# Substitutions in a nanobody against D-threitol dehydrogenase

The target is a bacterial D-threitol dehydrogenase.

Target sequence: MKPFSELLSLAGRTAVVTGGASGIGLAIAQRLAGQGAVVCLVDRNEKVAEIAVGLGSQHCGVHTDVTDEAAIATACSTILSQLGHVDILVNNAGIALIASAAELETSAWDLTMAINLRAPFLFARALGPAMCKKGFGRIVNIASQAALVALDKHAAYGASKAGILGLTKVLAFEWGPSGVTVNAISPTVVETELGKQVWSGPVGDAFRAQVPTGRFAQPDEIACAVAYLVSNAAAMVNGENLVVDGGYTIR

Starting nanobody, numbered sequentially rather than by antibody convention: QVQLVESGGGLVQAGGSLRLSCAASESILDFIAMGWFRQAPGPEREFVATILWYGGFTYYRNSVKGRFTISRDNAKNTVYLQMNNMKPEDTAVYYCAAGEDDYVALLGYYDYWGQGTQVTVSS

Predicted starting complex, target first:
């Protein structure tokens, strides 16, 4: 029986984290690197390579517009050249374009789908086949509580995050025989610097009161869930949506 | 510390045109969204236009569609608002705003704000 700490170790693994330059994505990258993975950050932020080196000189970053299919293909080719292989893919890049459904323009809808849903598919399609051929892979898609319950003015966002749950199931089914697991994580509001600004005051207090744990999640609490799902300890977790919301959605 | 500086405000005749500029102290490519808001005499600041990093996607308040155009010059770290066919109801202080994080409420959630520039449209 191997120690649980050895099962959780990511030593010798390589990981791609989209949206990895800030917020939840950076916390995920830090946690995976702390478990021994070499990480490559993918982000729209031009400083992404600098941010990655700040985690350690073995890590890298690729500046990428994830709405551009050719840019994703180029990014994946660059990553494979630099890392040699990819064991772990975390699809975290996303955007929330907030407007009432009656006023939401089609361009904002289409952009939301391109970033939150199509890009995860394109990354998985680019990297997943090699994982299957190797016989090992871990894909984690960051969804949201909005995939499960309604949030006011979140029509495109909620639709895109619910769609991630469907994509997760199909890829889990197709690639499971090859030793690749595909799962989603659905967080509640996470205490990033922006989240603190947006959710301060009476509205945020009322929302926290609806969460059974009485608070929002910290970024590393999501990162820990990712670290488990990509580990050897999670080999039988496949096609799952792990809700990390303090009980918000079960009430 | 990010600073946004608006310029180009002033007095214009109804039907005329004016171009606002917003110079950023850092690369505007670091922001997921930049936008313009305005505040007329009265209680509320209102959304005017937003340009997103992704493909330069733009979003406008209905009352300015077809008359106003938001654009950016990445080399100059500057966002513009071209205001054509101006009307007296466009009179306001115009504010530039920038959002850094992936949570973008098109109508109000921006991290950084400029000091504003006055635009006055005479009848």
């Amino acid at each position: 029986m191997k120690p649980f700490s050895e099962l959780l170790s990511l030593a010798g693994r390589t990981a791609v984290v989209t949206g990895g330059a800030s917020g939840i994505g950076l916390a995920i990258a830090q946690r995976l690197a702390g478990q021994g993975a070499v990480v490559c950050l993918v982000d729209r932020n031009e400083k992404v390579a600098e941010i990655a080196v700040g985690l350690g000189s073995q890590h890298c970053g690729v500046h990428t517009d994830v709405t551009d299919e050719a840019a994703i293909a180029t990014a994946c080719s660059t990553i494979l050249s630099q890392l040699g292989h990819v064991d772990i893919l975390v699809n975290n890049a996303g955007i929330a374009l907030i407007a009432s459904a009656a006023e939401l323009e089609t361009s904002a809808w289409d952009l939301t789908m391109a970033i939150n849903l199509r890009a995860p598919f394109l990354f998985a399609r680019a990297l997943g086949p090699a994982m299957c051929k190797k016989g090992f892979g871990r894909i984690v898609n960051i969804a949201s509580q909005a995939a499960l319950v309604a949030l006011d003015k979140h029509a495109a966002y909620g639709a895109s995050k619910a769609g991630i749950l469907g994509l997760t199931k199909v890829l889990a089914f197709e690639w499971g025989p090859s030793g690749v697991t595909v799962n989603a994580i659905s967080p509640t509001v996470v205490e990033t610097e922006l989240g603190k600004q947006v959710w301060s005051g009476p509205v945020g207090d009322a929302f926290r009161a609806q969460v059974p744990t009485g608070r929002f999640a910290q970024p590393d609490e999501i990162a820990c869930a990712v670290a488990y799902l990509v580990s050897n300890a999670a080999a039988m977790v496949n096609g799952e949506n792990l809700v990390v919301d303090g009980g918000y959605t079960i009430r | 510390q990010v600073q946004l500086v608006e310029s180009g405000g002033g007095l214009v005749q109804a039907g005329g045109s004016l171009r606002l500029s917003c110079a950023a102290s850092e690369s505007i490519l670091d922001f997921i969204a930049m936008g313009w808001f305005r505040q007329a005499p009265g209680p509320e600041r209102e959304f005017v236009a937003t340009i997103l990093w992704y493909g330069g996607f733009t979003y406008y308040r209905n009352s300015v569609k077809g008359r106003f155009t938001i654009s950016r010059d990445n080399a100059k770290n500057t966002v513009y608002l071209q205001m054509n066919n101006m009307k007296p109801e466009d009179t306001a202080v115009y504010y530039c705003a920038a959002g850094e994080d992936d949570y973008v409420a098109l109508l109000g959630y921006y991290d950084y704000w400029g000091q504003g520039t006055q635009v006055t449209v005479s009848s």

Every structure and outcome here is computed, and none comes from measurement.

## Design 1: Leu29 to His, Ile32 to Tyr, Tyr103 to Phe

In CDR1, Leu29 contacts target Glu46, and Ile32 meets target Arg44 and Ile95. In CDR3, Tyr103 lies against target Ala96, Ile98 and Val198.

The design ranks lower than the start, which remains the current lead. Both CDR1 positions keep their partners and His29 adds a hydrogen bond, but Phe103 only grazes the target. Weaker CDR3 packing may explain the loss.

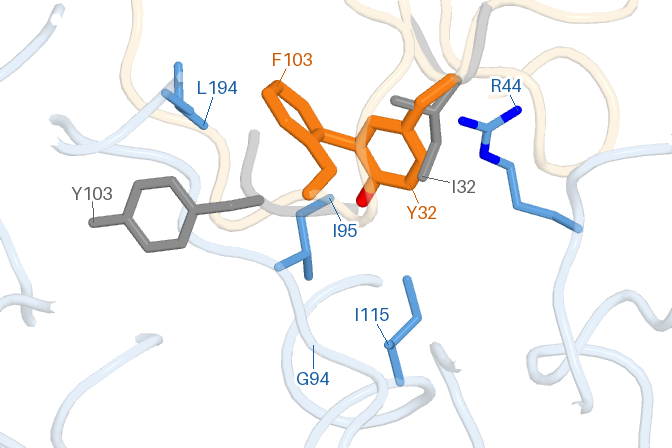
Tyr103 to Phe and Ile32 to Tyr near target Arg44, Ile95 and Leu194, with old side chains gray, new ones orange and target residues blue. In every panel, a dashed line is a polar contact in that particular model; the text counts only contacts that most of the models share.

## Design 2: Phe31 to Tyr, Phe57 to Asp, Tyr103 to Trp

Phe31 in CDR1 brushes target Arg44, Phe57 in CDR2 rests on target Leu111, and Tyr103 covers its nonpolar patch.

The predicted loss is large. No reliable pose emerges, so contacts cannot explain it, though a charge beside leucine is plausibly unfavorable.

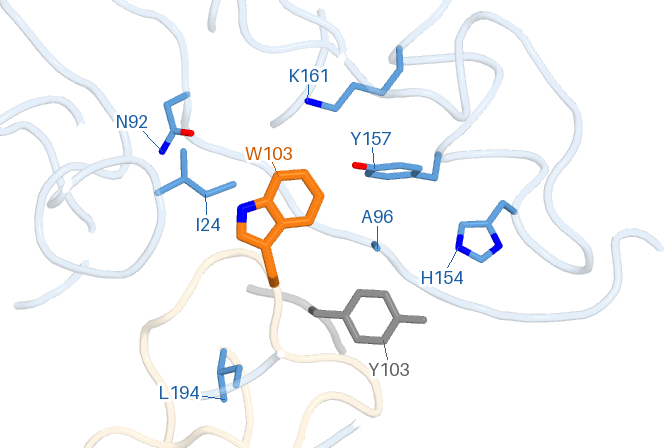
Tyr103 to Trp near target Ala96, His154, Tyr157 and Leu194.

## Design 3: Ile32 to Leu, Tyr109 to Phe

Ile32 touches target Arg44 and Ile95, while Tyr109 in CDR3 touches target Val198.

The ranking is essentially unchanged, and the current lead stays. Both replacements keep those contacts, suggesting that the altered branching and missing hydroxyl matter little.

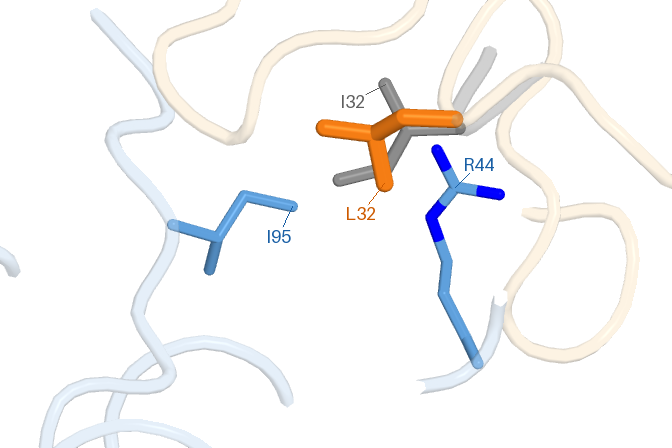
Ile32 to Leu beside target Arg44 and Ile95.

## Design 4: Leu52 to Val, Tyr54 to Asn, Phe57 to Ile

All three CDR2 residues contact target Leu111. Leu52 also reaches target Leu97, and Tyr54 spans target Arg44, Thr67, Ile95 and Ile115.

These substitutions are expected to hurt. Ile57 meets target Ser107 and Leu111, but Val52 and Asn54 only skim the latter. The shorter side chains probably leave this surface poorly filled.

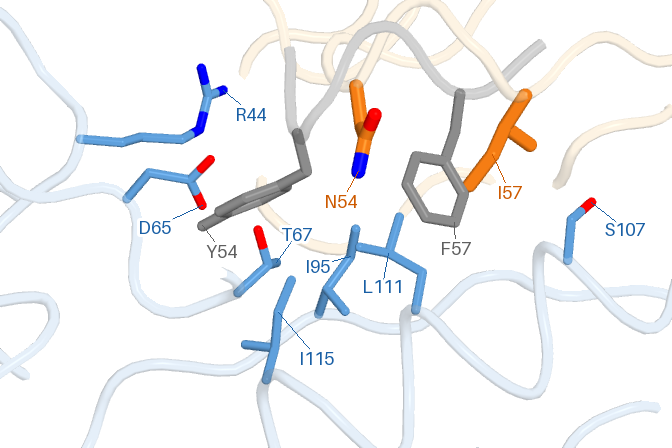
Tyr54 to Asn and Phe57 to Ile near target Thr67, Ser107, Leu111 and Ile115.

## Design 5: Leu29 to Phe, Tyr54 to Gly, Tyr59 to Thr

Leu29 sits against target Glu46, Tyr54 fills the space between target Arg44 and Ile115, and Tyr59 in CDR2 contacts target Glu105.

Predicted affinity is far lower, and the nanobody cannot be placed with confidence. Removing the Tyr54 ring is a likely contributor, though its effect is not isolated.

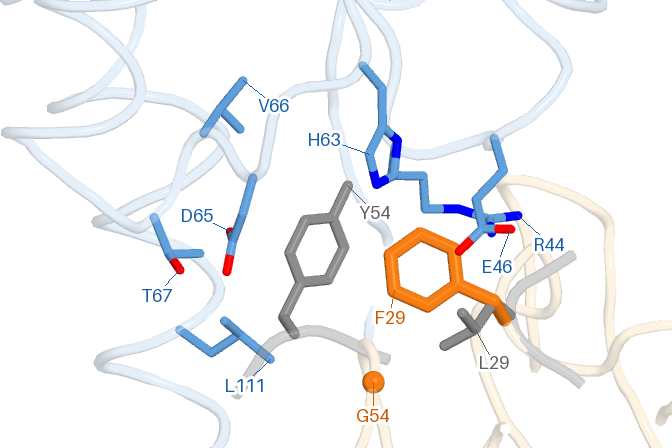
Tyr54 to Gly and Leu29 to Phe, overlaid on the earlier pose near target Arg44, Glu46 and Thr67.

## Design 6: Leu29 to Gly, Asp30 to Thr, Ile32 to Leu

In CDR1, Asp30 makes a backbone hydrogen bond to target Arg44 and a salt bridge with target Lys47. Leu29 touches target Glu46, and Ile32 touches target Arg44 and Ile95.

This design ranks higher and becomes the current lead. Thr30 keeps the backbone bond and trades the salt bridge for packing against target Asn45 and Lys47. Leu32 retains both partners. Gly29 makes only faint contact, so any benefit from it may lie in letting the loop settle.

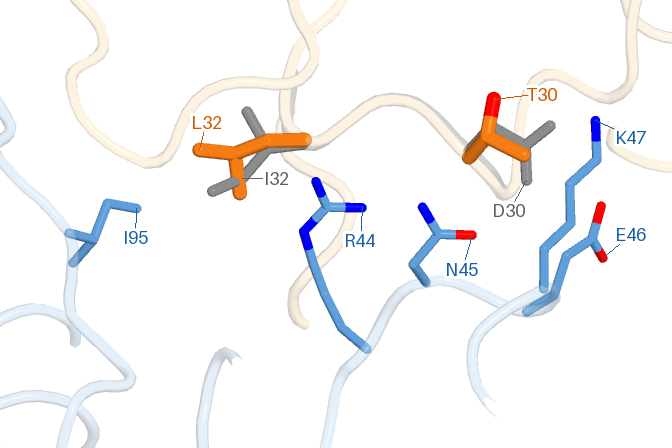
Asp30 to Thr and Ile32 to Leu near target Arg44, Asn45, Lys47 and Ile95.

## Design 7: Leu52 to Pro, Leu106 to Ser

Leu52 now only brushes target Ile95, Leu97 and Leu111, while Leu106 in CDR3 leans on target Leu97.

The pair ranks far lower, with no dependable pose. Proline may distort the backbone entering CDR2, and serine offers less nonpolar surface.

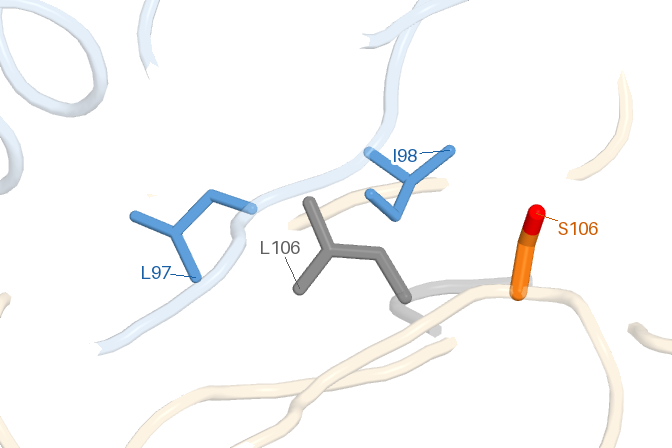
Leu106 to Ser beside target Leu97 and Ile98.

## Design 8: Phe31 to Asn, Asp101 to Glu, Val104 to Ile

Phe31 grazes target Arg44. In CDR3, Asp101 contacts target Leu194, and Val104 lightly touches target Ala96 and Leu194.

A large predicted loss follows. Ile104 reaches target Val198, but the pose shifts and CDR1 loses hydrogen bonds to target Arg44 and Glu46. New packing elsewhere apparently cannot compensate.

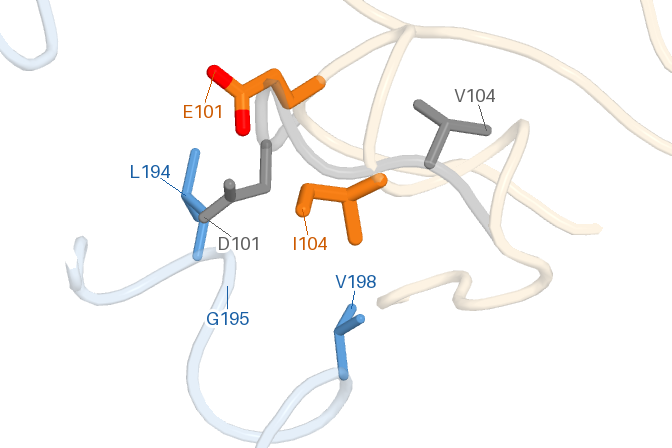
Val104 to Ile and Asp101 to Glu near target Leu194 and Val198, with the old binder overlaid on the new pose.

## Design 9: Gly55 to Arg, Glu100 to Asn

Gly55 in CDR2 has no stable partner, and Glu100 in CDR3 makes a backbone hydrogen bond to target Arg44.

Predicted affinity is higher, and both substitutions join the current lead. Arg55 hydrogen-bonds to target Thr67, including its backbone, Asn100 bonds to target Arg44, and Phe57 gains target Leu97. Arginine's reach plausibly extends the interface.

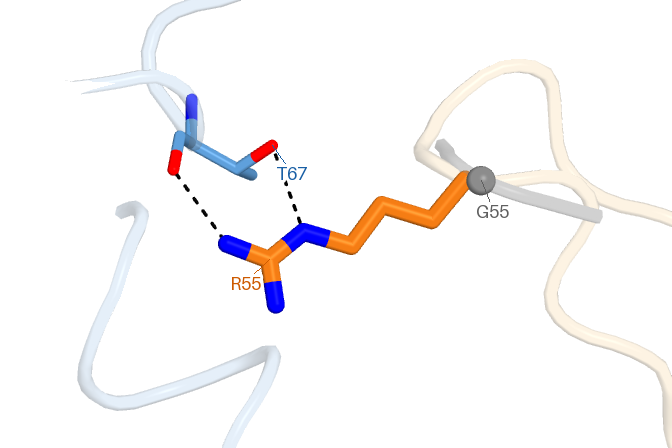
Gly55 to Arg beside target Thr67.

## Design 10: Asp102 to Glu, Ala105 to Asn, Leu106 to Glu

In CDR3, Asp102 contacts target Ile95 and pairs backbones with target Ala96. Ala105 makes no lasting contact, and Leu106 skims target Ile98.

The predicted gain is large, making this the current lead. Glu102 keeps the old contacts and, being longer, reaches target Tyr157 with a hydrogen bond. Asn105 bonds to the backbone of target Ile98, and Glu106 forms a salt bridge with target Lys153. Together these polar links probably anchor CDR3.

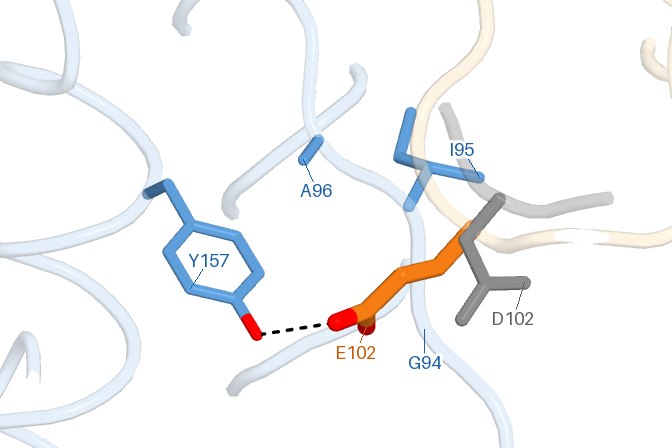
Asp102 to Glu near target Ile95, Ala96 and Tyr157.

## Design 11: Leu32 to Ile, Tyr54 to Trp, Phe57 to Trp

Leu32 meets target Arg44 and Ile95. Tyr54 contacts target Arg44, Asp65, Val66, Thr67 and Ile115, while Phe57 covers target Leu97, Ser107, Ala108 and Leu111.

The combination is expected to hurt greatly. Trp54 hydrogen-bonds to target Asp65, but Ile32 loses target Ile95, and Trp57 loses target Leu97 and Ala108. The salt bridge from framework Lys65 to target Glu105 also disappears. The larger rings may unseat CDR2.

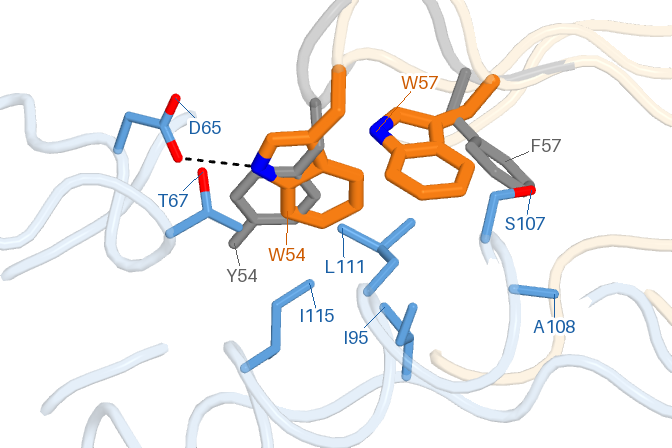
Tyr54 to Trp and Phe57 to Trp near target Asp65, Ala108, Leu111 and Ile115.

## Design 12: Trp53 to Asp, Asp101 to Asn, Asp111 to Glu

Trp53 in CDR2 lies across target Arg44, His63 and Asp65. In CDR3, Asp101 now lacks a steady partner and Asp111 touches target Leu194.

The design ranks higher and takes over as the current lead. Asp53 forms a salt bridge with target Arg44, and Arg55 gains one with target Asp68. Contacts at the two CDR3 positions are unchanged, pointing to better charge pairing in CDR2 as the likely reason.

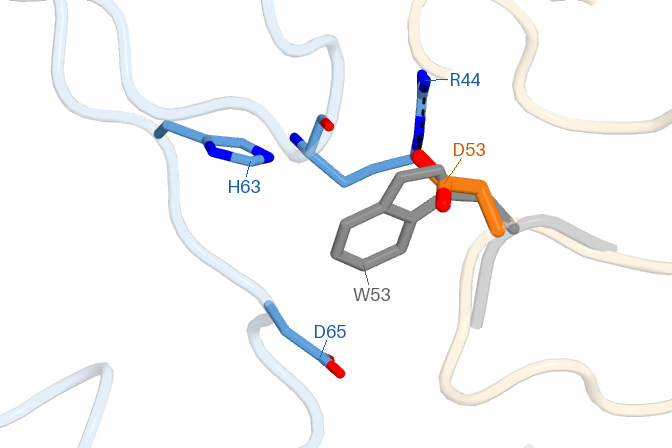
Trp53 to Asp near target Arg44, His63 and Asp65.

## Design 13: Phe57 to Leu, Tyr59 to Arg

Both rings contact target Leu97 and Ala108. Phe57 also meets target Ser107 and Leu111, and Tyr59 meets target Glu105.

Predicted affinity is much lower. Arg59 bonds to the backbone of target Ile98, but neither replacement covers target Leu97 or Ala108, and Arg55 loses its salt bridges. Flat rings seem to suit this patch better.

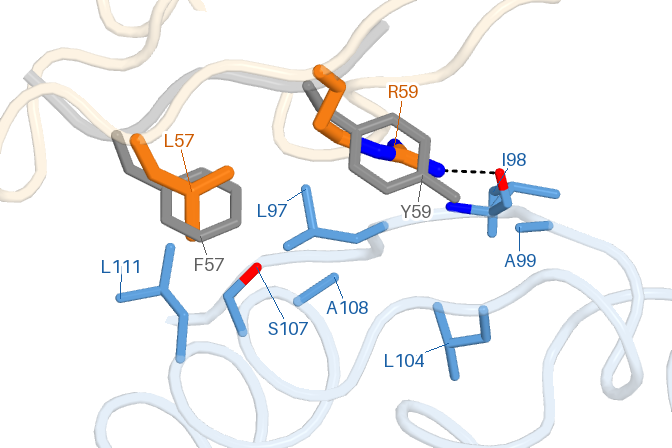
Tyr59 to Arg and Phe57 to Leu near target Leu97, Ile98, Ala108 and Leu111.

## Design 14: Phe31 to Tyr, Phe57 to Met, Asn100 to Tyr

Asn100 and the Phe31 backbone hydrogen-bond to target Arg44, while Phe57 bridges target Leu97 and the helix carrying Leu111.

The result is a predicted loss. Tyr31 keeps the backbone bond, but Tyr100 exchanges its bond for contact with target Ser22, and Met57 misses target Leu97 and Ala108. Either change could be responsible.

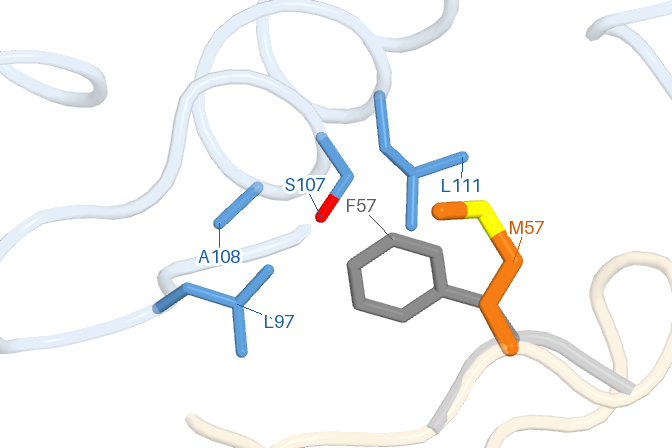
Phe57 to Met near target Leu97, Ser107, Ala108 and Leu111.

## What the predictions favor

Design 12 is the best overall and ranks far higher than the start. It combines the substitutions of designs 6, 9, 10 and 12.

Final sequence: QVQLVESGGGLVQAGGSLRLSCAASESIGTFLAMGWFRQAPGPEREFVATILDYRGFTYYRNSVKGRFTISRDNAKNTVYLQMNNMKPEDTAVYYCAAGNNEYVNELGYYEYWGQGTQVTVSS

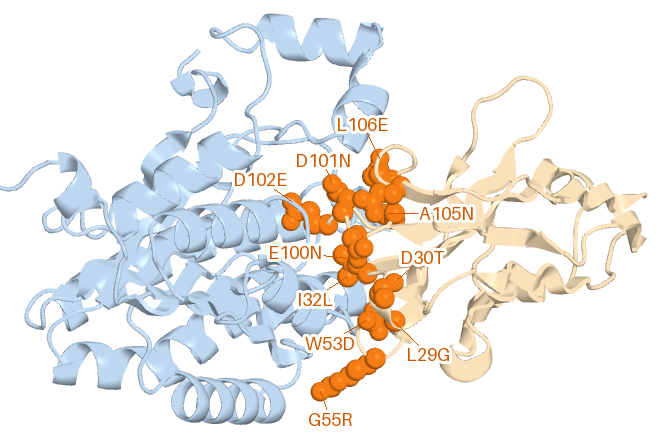
The final complex, with the target pale blue, the binder pale orange and side chains that differ from the start as orange spheres.

Because substitutions come in groups, single-position preferences are inferences. The predictions favor surrounding target Arg44 with CDR1 backbone bonds, acidic Asp53 and polar Asn100, while basic Arg55 faces target Asp65 and Asp68. In CDR3, they favor backbone pairing with target Ala96 through Glu102 and Val104, Tyr103 against the adjoining nonpolar surface, and polar side chains at 102 and 105 that reach target Tyr157 and the Ile98 backbone.

Binder Tyr54, Phe57 and Tyr59 supply much of the packing, and every design replacing any of them ranks lower. The predictions argue against shrinking or enlarging these rings and, more tentatively, against replacing binder Phe31, Leu52 or Tyr103, or putting a ring at position 29.